The target was a bacterial SnoaL-like domain-containing protein.

Target sequence: MDAREFAGAWAKAWNAHDLDALLAHFTDDVVFTSPVAAQLIGTAVIRGKDALRAYWSEGLRRIPDLRFEVVGVYSGVDTVVINYRNQKGGLVNEVLHFDGPLVREGHGTYLGDFTNPAGAKD

Starting minibinder sequence: GPEELFQEAKDALMKMVRTGDYSEAALKVLRSKFANYVEAIKGSDAELRKGIAKLERIYAQLEAEGQEDGAFIAFLMALWLKNLLAQN

A model of the two together, with the target as the first chain:
């Protein structure tokens, strides 16, 4: 799949809050890392679709206006990086590593230091 | 033991809830206490299941009280134990 076509589908699924559409892109043994989880409880690795669905479902419940607009798309070897602007104007990258047509590894990333969620009131 | 370590992590979380203090300093205490608890139980399915059940009850209570930040932390703590249980 073309990286820009993938990024469009990915952003559309996020903006519809459609977890089924998002998770359909992943392998069953997906690994995802979250700076939010690292900051809050000291551990960042979420393994498998069930855990990731639970994590993202809870995130969407807490941020019901979550929305992303694609700013840029980077292609690498079995890798796509999608740069978004979120609903608060902040820049977020999602780094996605593919195993064939499916994502096996993903990393949420944020512009600058991701520290103290209570202090991040921007 | 595991029960004492769980209580230390719970006390740290509930202090954050009572005071409304979710600063980096408060989070650092919680992370340390939770890490100690996890290290003690990570190799035992029975202990992981007990921890998950206790954290899910804390999550439900904090949700019912409208304590969204504390509830999210309890959710993440439970999710992490579930993730470890799935790997054993």
């Amino acid at each position: 799949m073309d990286a820009r076509e993938f990024a469009g589908a990915w952003a559309k699924a996020w903006n519809a809050h459609d977890l089924d559409a998002l998770l359909a892109h992943f392998t069953d043994d997906v690994v995802f890392t979250s700076p939010v989880a690292a900051q809050l409880i000291g551990t960042a690795v979420i393994r498998g679709k069930d855990a990731l669905r639970a994590y993202w479902s809870e995130g969407l419940r807490r941020i019901p206006d979550l929305r992303f607009e694609v700013v840029g798309v980077y292609s690498g070897v079995d890798t796509v990086v999608i740069n978004y602007r979120n609903q608060k104007g902040g820049l977020v990258n999602e780094v996605l590593h593919f195993d064939g047509p499916l994502v096996r590894e993903g990393h949420g990333t944020y512009l600058g230091d991701f520290t103290n969620p209570a202090g991040a009131k921007d | 033991g595991p029960e004492e370590l769980f209580q230390e992590a719970k006390d740290a979380l509930m202090k954050m809830v009572r005071t409304g203090d979710y600063s980096e300093a408060a989070l650092k205490v919680l992370r340390s206490k939770f890490a100690n608890y996890v290290e003690a139980i990570k190799g035992s399915d029975a202990e992981l299941r007990k921890g998950i059940a206790k954290l899910e009850r804390i999550y439900a209570q904090l949700e019912a009280e409208g304590q969204e930040d504390g509830a999210f932390i309890a959710f993440l703590m439970a999710l992490w134990l579930k993730n470890l249980l799935a790997q054993n």

Every structure and every effect on binding described here was predicted by computation, and none was measured.

## Variant 1: L79I

The swap L79I replaced a leucine on the binder's fourth helix that rested against the target's A51 and Y55. Predicted binding was greatly reduced relative to the starting design. Isoleucine only grazed target A51 and A54, so branching closer to the backbone probably left it the wrong shape to reach Y55.

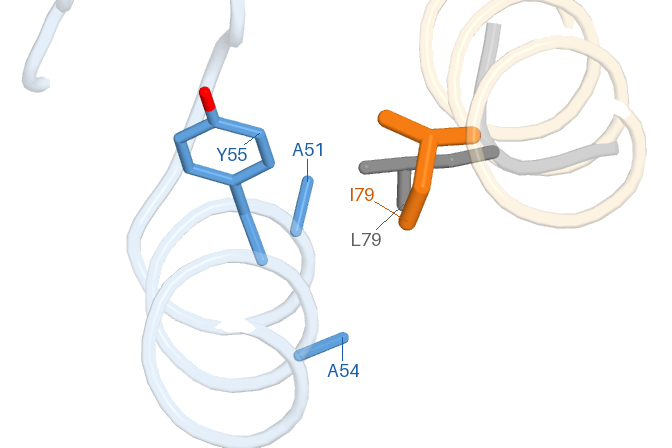
L79I near target A51, A54 and Y55, with the old side chain in gray, the new one in orange and target residues in blue. In every panel, a dashed line is a polar contact in that particular model; the text follows the consensus of the predictions, so the two can differ.

## Variant 2: A71S

A71S added a hydroxyl group at a helix 4 position that had no stable contact with the target. The modelled interface improved, and this variant became the best design so far. Serine formed a hydrogen bond to target R62, likely supplying a useful polar contact for very little extra bulk.

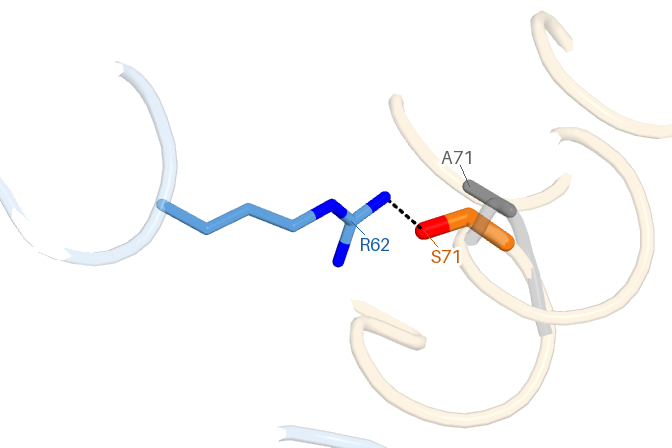
A71S beside target R62.

## Variant 3: F72D/I73F

F72D/I73F changed two neighbors on helix 4: F72 lay against target L40, E58 and R62, while I73 touched L40. The pair was predicted to diminish binding sharply, and the binder could no longer be placed reliably. Putting a charge beside the target's nonpolar L40 is a plausible cause, although the larger residue at 73 may have contributed.

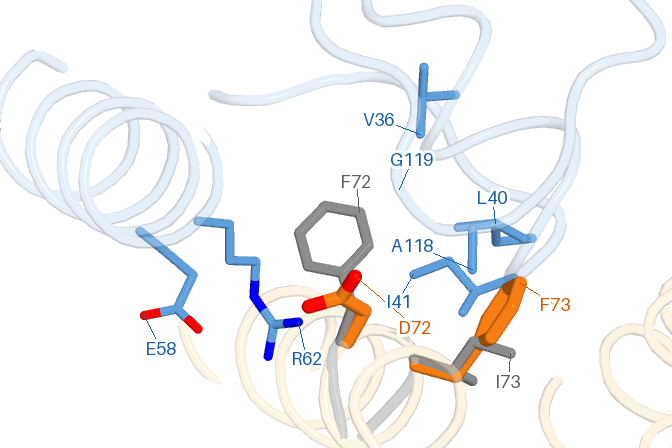
F72D/I73F laid onto the earlier design's pose, near target residues including L40, E58 and R62.

## Variant 4: I73L

I73L reshaped the helix 4 side chain next to target L40 without changing its size. Predicted binding was reduced. Leucine still touched L40, and binder R31 gained a contact there, but binder F34 lost its contact with target I41. The new shape may have disturbed how the neighboring helix sat on the target.

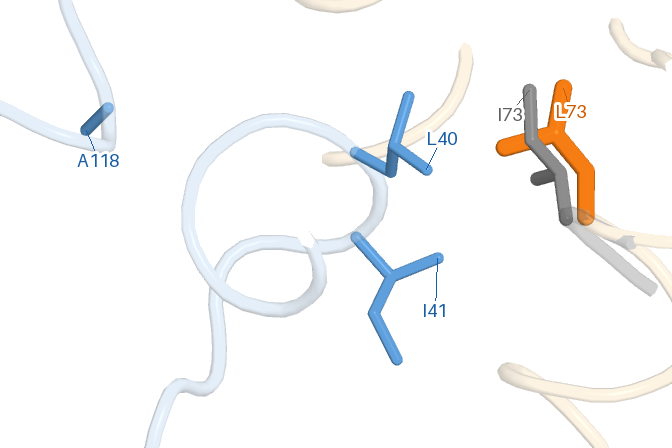
I73L with target L40, I41 and A118.

## Variant 5: N83M

Near the end of helix 4, N83M replaced an asparagine that leaned on target R47 and hydrogen-bonded to its backbone. The swap was predicted to boost binding and was carried forward with A71S. Methionine gave up the hydrogen bond and settled against target I46 and A51, suggesting that nonpolar packing was a worthwhile trade in this design.

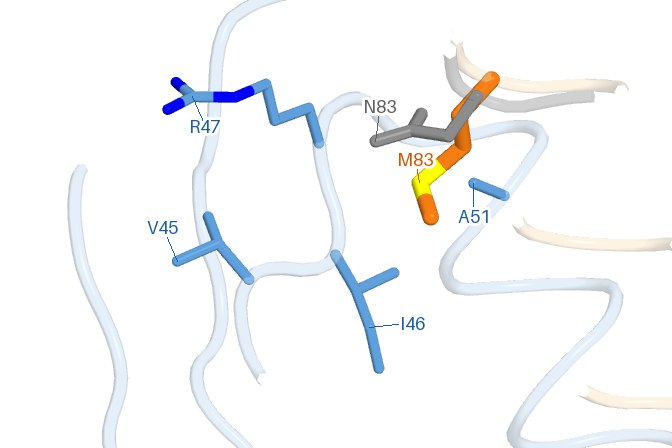
N83M among target V45, I46, R47 and A51.

## Variant 6: L30F/F34L

L30F/F34L moved an aromatic ring one turn along helix 2. Beforehand, binder L30 only brushed target L40, and binder F34 rested on target I41. Predicted binding was improved, and both swaps joined the best design so far.

Both new side chains touched target I41. Binder R31 also gained contact with target L40, as did binder M83 with target R47, while binder W80 lost its hydrogen bond to target T43 and its contacts with A44 and V45. Fuller coverage of I41 may explain the gain, but neither swap was tested alone.

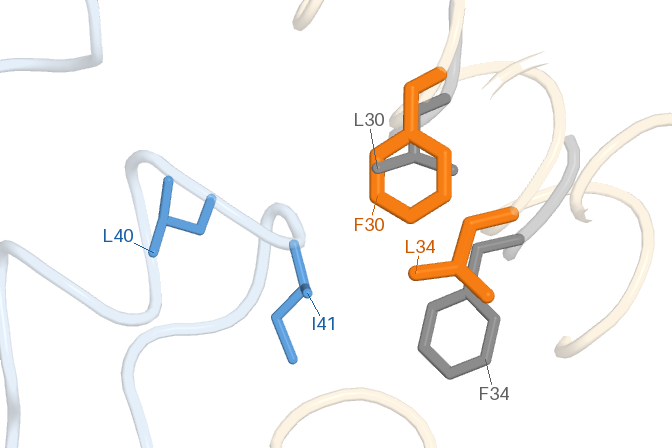
L30F/F34L next to target L40 and I41.

## Variant 7: E68D

E68D shortened an acidic residue on helix 4 whose backbone hydrogen-bonded to target R62. Predicted binding was essentially unchanged, and the swap was not kept. Aspartate made the same bond, presumably because a main-chain contact depends little on side-chain length.

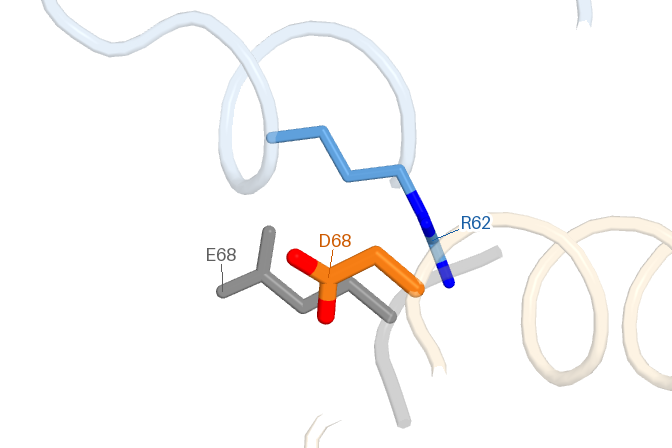
E68D near target R62.

## Variant 8: F72Q/L76V

F72Q/L76V altered two hydrophobic residues on helix 4. F72 contacted target L40, E58 and R62, and L76 sat among target L40, I41 and Y55. The modelled interface deteriorated severely.

Glutamine still reached L40 and R62, but valine retained only I41. On helix 2, binder L27 and F30 also lost touch with target L40 and I41, respectively. A more polar residue combined with a shorter one probably loosened the whole hydrophobic cluster, though their separate shares are unknown.

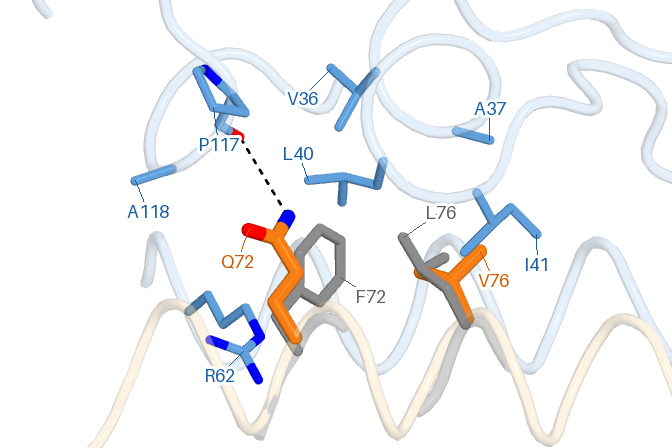
F72Q/L76V with target residues including L40, I41 and R62.

## Variant 9: F72L

F72L exchanged the ring lying against target L40, E58 and R62 for a smaller nonpolar side chain. Predicted binding stayed about the same, so F72 remained. Leucine lost the E58 contact but held L40 and R62, which suggests that this position did not need an aromatic ring as long as it offered hydrophobic packing.

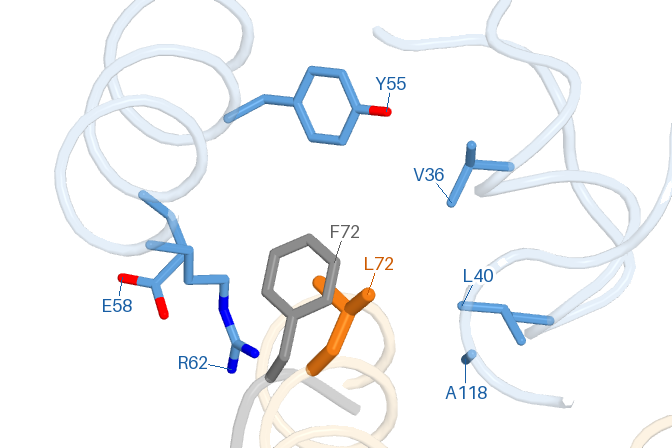
F72L near target residues including L40, Y55, E58 and R62.

## Variant 10: W80H

On helix 4, W80H replaced a tryptophan touching target I41 and T43. The modelled interface neither improved nor deteriorated appreciably, and tryptophan was retained. Histidine reached the same residues, so the larger ring system apparently added little here.

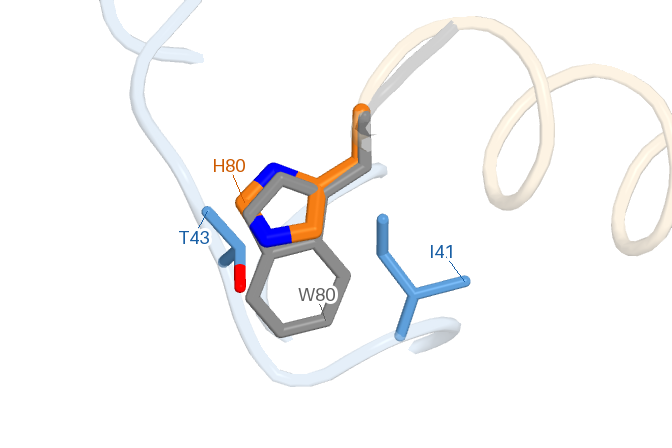
W80H beside target I41 and T43.

## Variant 11: F30W/F72E

F30W/F72E enlarged the helix 2 ring on target I41 and put an acid in place of the helix 4 ring on target L40, E58 and R62. Predicted binding was drastically reduced, and no dependable bound arrangement emerged. Glutamate may have been poorly suited to nonpolar L40 and acidic E58, echoing the variant containing F72D, but crowding by tryptophan could not be excluded.

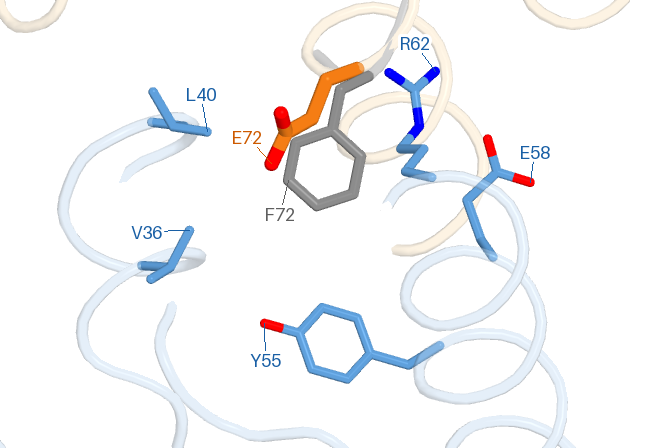
F72E laid onto the earlier design's pose, with target V36, L40, Y55, E58 and R62.

## Variant 12: M83N

M83N restored the original asparagine where methionine now touched target I46, R47 and A51. Predicted binding was about unchanged, and M83 stayed. Asparagine again lay against R47 and hydrogen-bonded to its backbone. Methionine's earlier advantage thus did not reappear once L30F/F34L was present. The contacts do not explain why, but a swap's value can depend on the rest of the sequence.

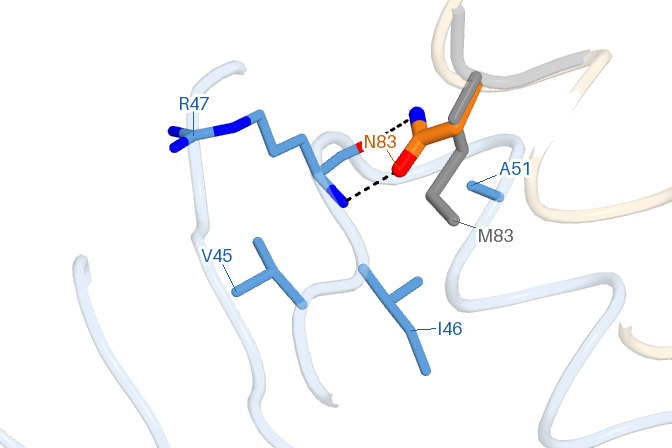
M83N with target V45, I46, R47 and A51.

## Variant 13: L55A

L55A trimmed a helix 3 leucine that made no persistent contact with the target. The swap had little effect on predicted binding and was set aside. Alanine made no such contact either, consistent with a position outside the interface.

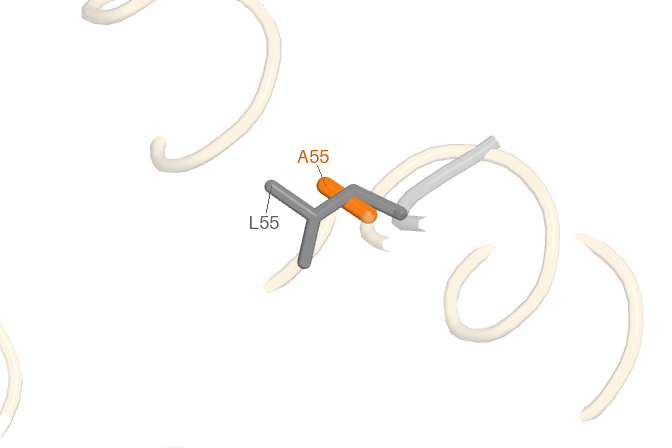
L55A, with no target residue near enough to be drawn.

## Variant 14: Y59V/M83E

Y59V/M83E replaced a helix 3 tyrosine that rested on target E58 and hydrogen-bonded to E58 and R61, along with the methionine touching target I46, R47 and A51. The modelled interface deteriorated.

Valine had no lasting target contact, whereas glutamate still touched I46 and A51 and hydrogen-bonded to the R47 backbone. Binder Y22 also picked up a contact with target A118. Losing the tyrosine's interactions seems the likelier cause, although the new charge at 83 may also have mattered.

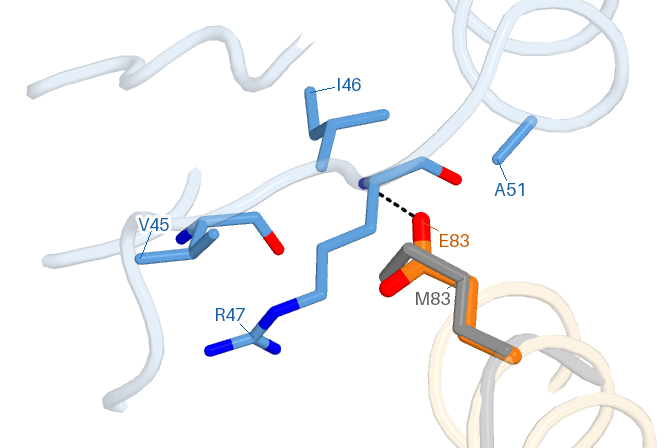
M83E near target V45, I46, R47 and A51.

## Variant 15: E63D

E63D shortened a helix 3 glutamate that formed salt bridges with target R61 and R62 but sat near the like-charged target E58. Predicted binding held roughly level, and E63 was kept. Aspartate bridged only to R61 and no longer approached E58, so lost attraction and relieved repulsion may have cancelled.

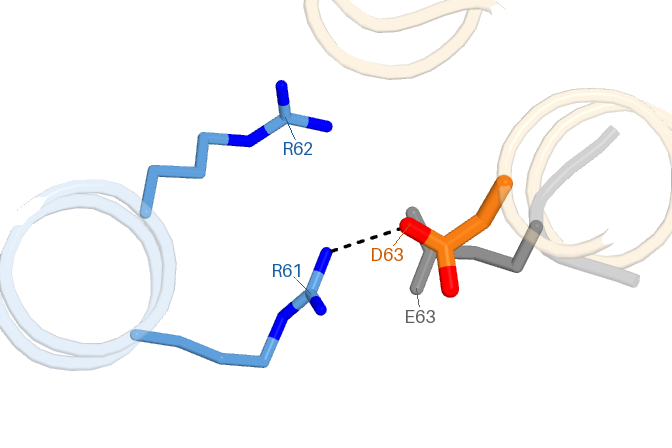
E63D beside target R61 and R62.

## Variant 16: K28D

K28D reversed the charge of a helix 2 residue with no regular partner on the target. Predicted binding was practically unchanged, and the swap was not adopted. Aspartate found no partner either, which probably explains why the sign of the charge mattered so little.

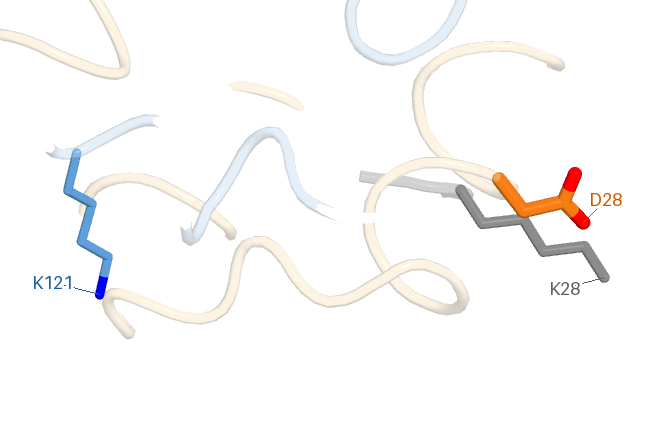
K28D with target K121.

## Variant 17: M83W

M83W put a large ring system in place of the methionine lying against target I46, R47 and A51. It was predicted to diminish binding. Tryptophan kept only the R47 contact. It was probably too bulky and rigid to fit as methionine had, and it lacked the backbone hydrogen bond that asparagine had offered instead.

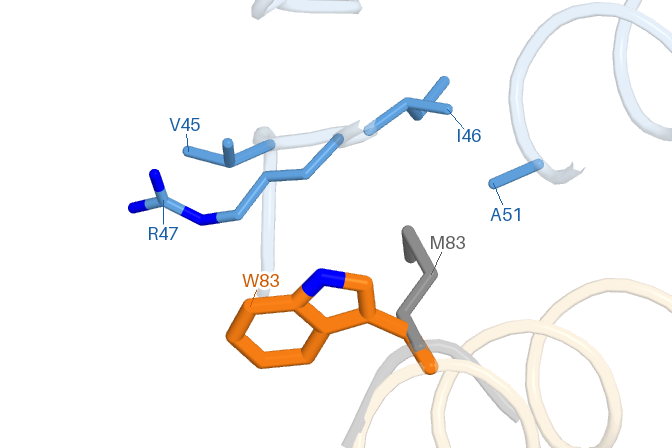
M83W among target V45, I46, R47 and A51.

## Variant 18: Y37F/W80H

Y37F/W80H removed a hydroxyl from a helix 2 tyrosine with no sustained target contact and again replaced the tryptophan on target I41 and T43. Predicted binding remained much the same, and neither swap was retained. Phenylalanine stayed out of contact while histidine touched I41 and T43. Since W80H alone had been neutral, Y37F appeared to be neutral too.

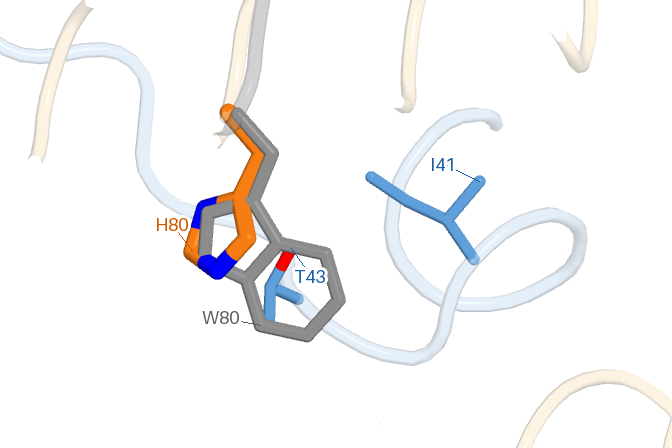
W80H next to target I41 and T43.

## Variant 19: E63Q

E63Q neutralized the helix 3 glutamate that paired with target R61 and R62 close to target E58. Predicted binding was effectively unchanged, leaving the best design so far in place.

Glutamine hydrogen-bonded to R61. Binder E68 gained salt bridges to both target arginines and binder D69 gained one to R62, while binder S71 lost its hydrogen bond to R62. Nearby acids seemingly compensated for the missing charge.

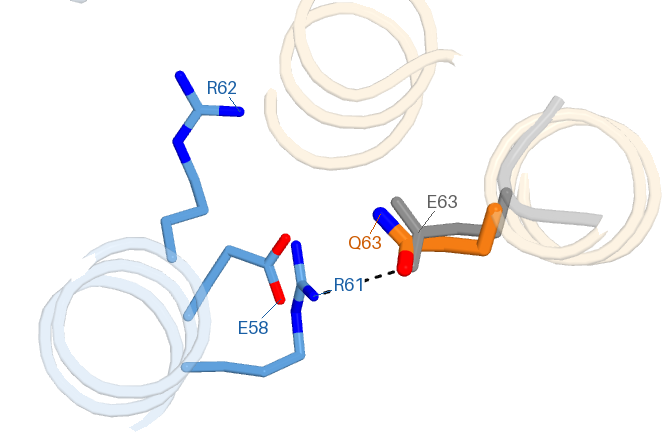
E63Q with target E58, R61 and R62.

## The resulting design

The best design overall was variant 6, carrying L30F/F34L/A71S/N83M. Its predicted binding was greatly improved over the start, and its interface was modelled with confidence.

Final sequence: GPEELFQEAKDALMKMVRTGDYSEAALKVFRSKLANYVEAIKGSDAELRKGIAKLERIYAQLEAEGQEDGSFIAFLMALWLKMLLAQN

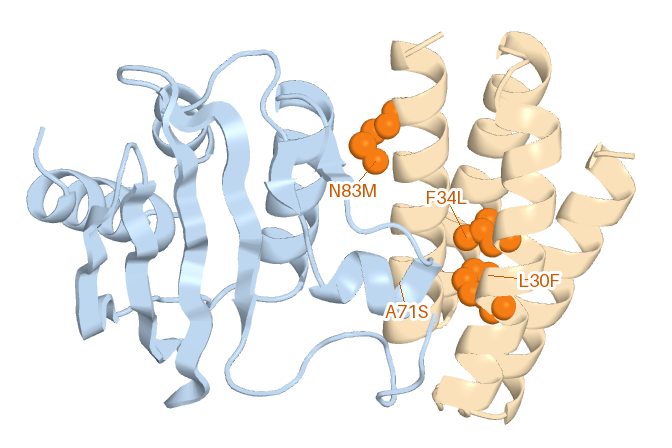
The whole final complex, with the target in pale blue, the binder in pale orange and side chains that differ from the start as orange spheres.

## What this target wants from a binder

The predictions favored close hydrophobic packing around target L40 and I41, extending to A51 and Y55. Binder F72, I73, F75, L76 and L79 supplied it from helix 4, supported by L27, F30, R31 and L34 on helix 2. Position 72 accepted phenylalanine or leucine. Elsewhere shape mattered even at equal size, with isoleucine preferred at 73 and leucine at 79.

Beside this patch, the models favored polar partners for target E58, R61 and R62: serine at binder position 71 and probably tyrosine at 59, with glutamate, aspartate or glutamine serving about equally at 63. Binder position 80 took tryptophan or histidine, and position 83 suited methionine or, in the final design, asparagine.

The predictions argued against tryptophan at 83 and against losing Y59 while placing an acid at 83. The clearest warning concerned acidic or polar residues at binder position 72: every variant carrying one had far weaker predicted binding, although each also contained a second swap in the hydrophobic cluster.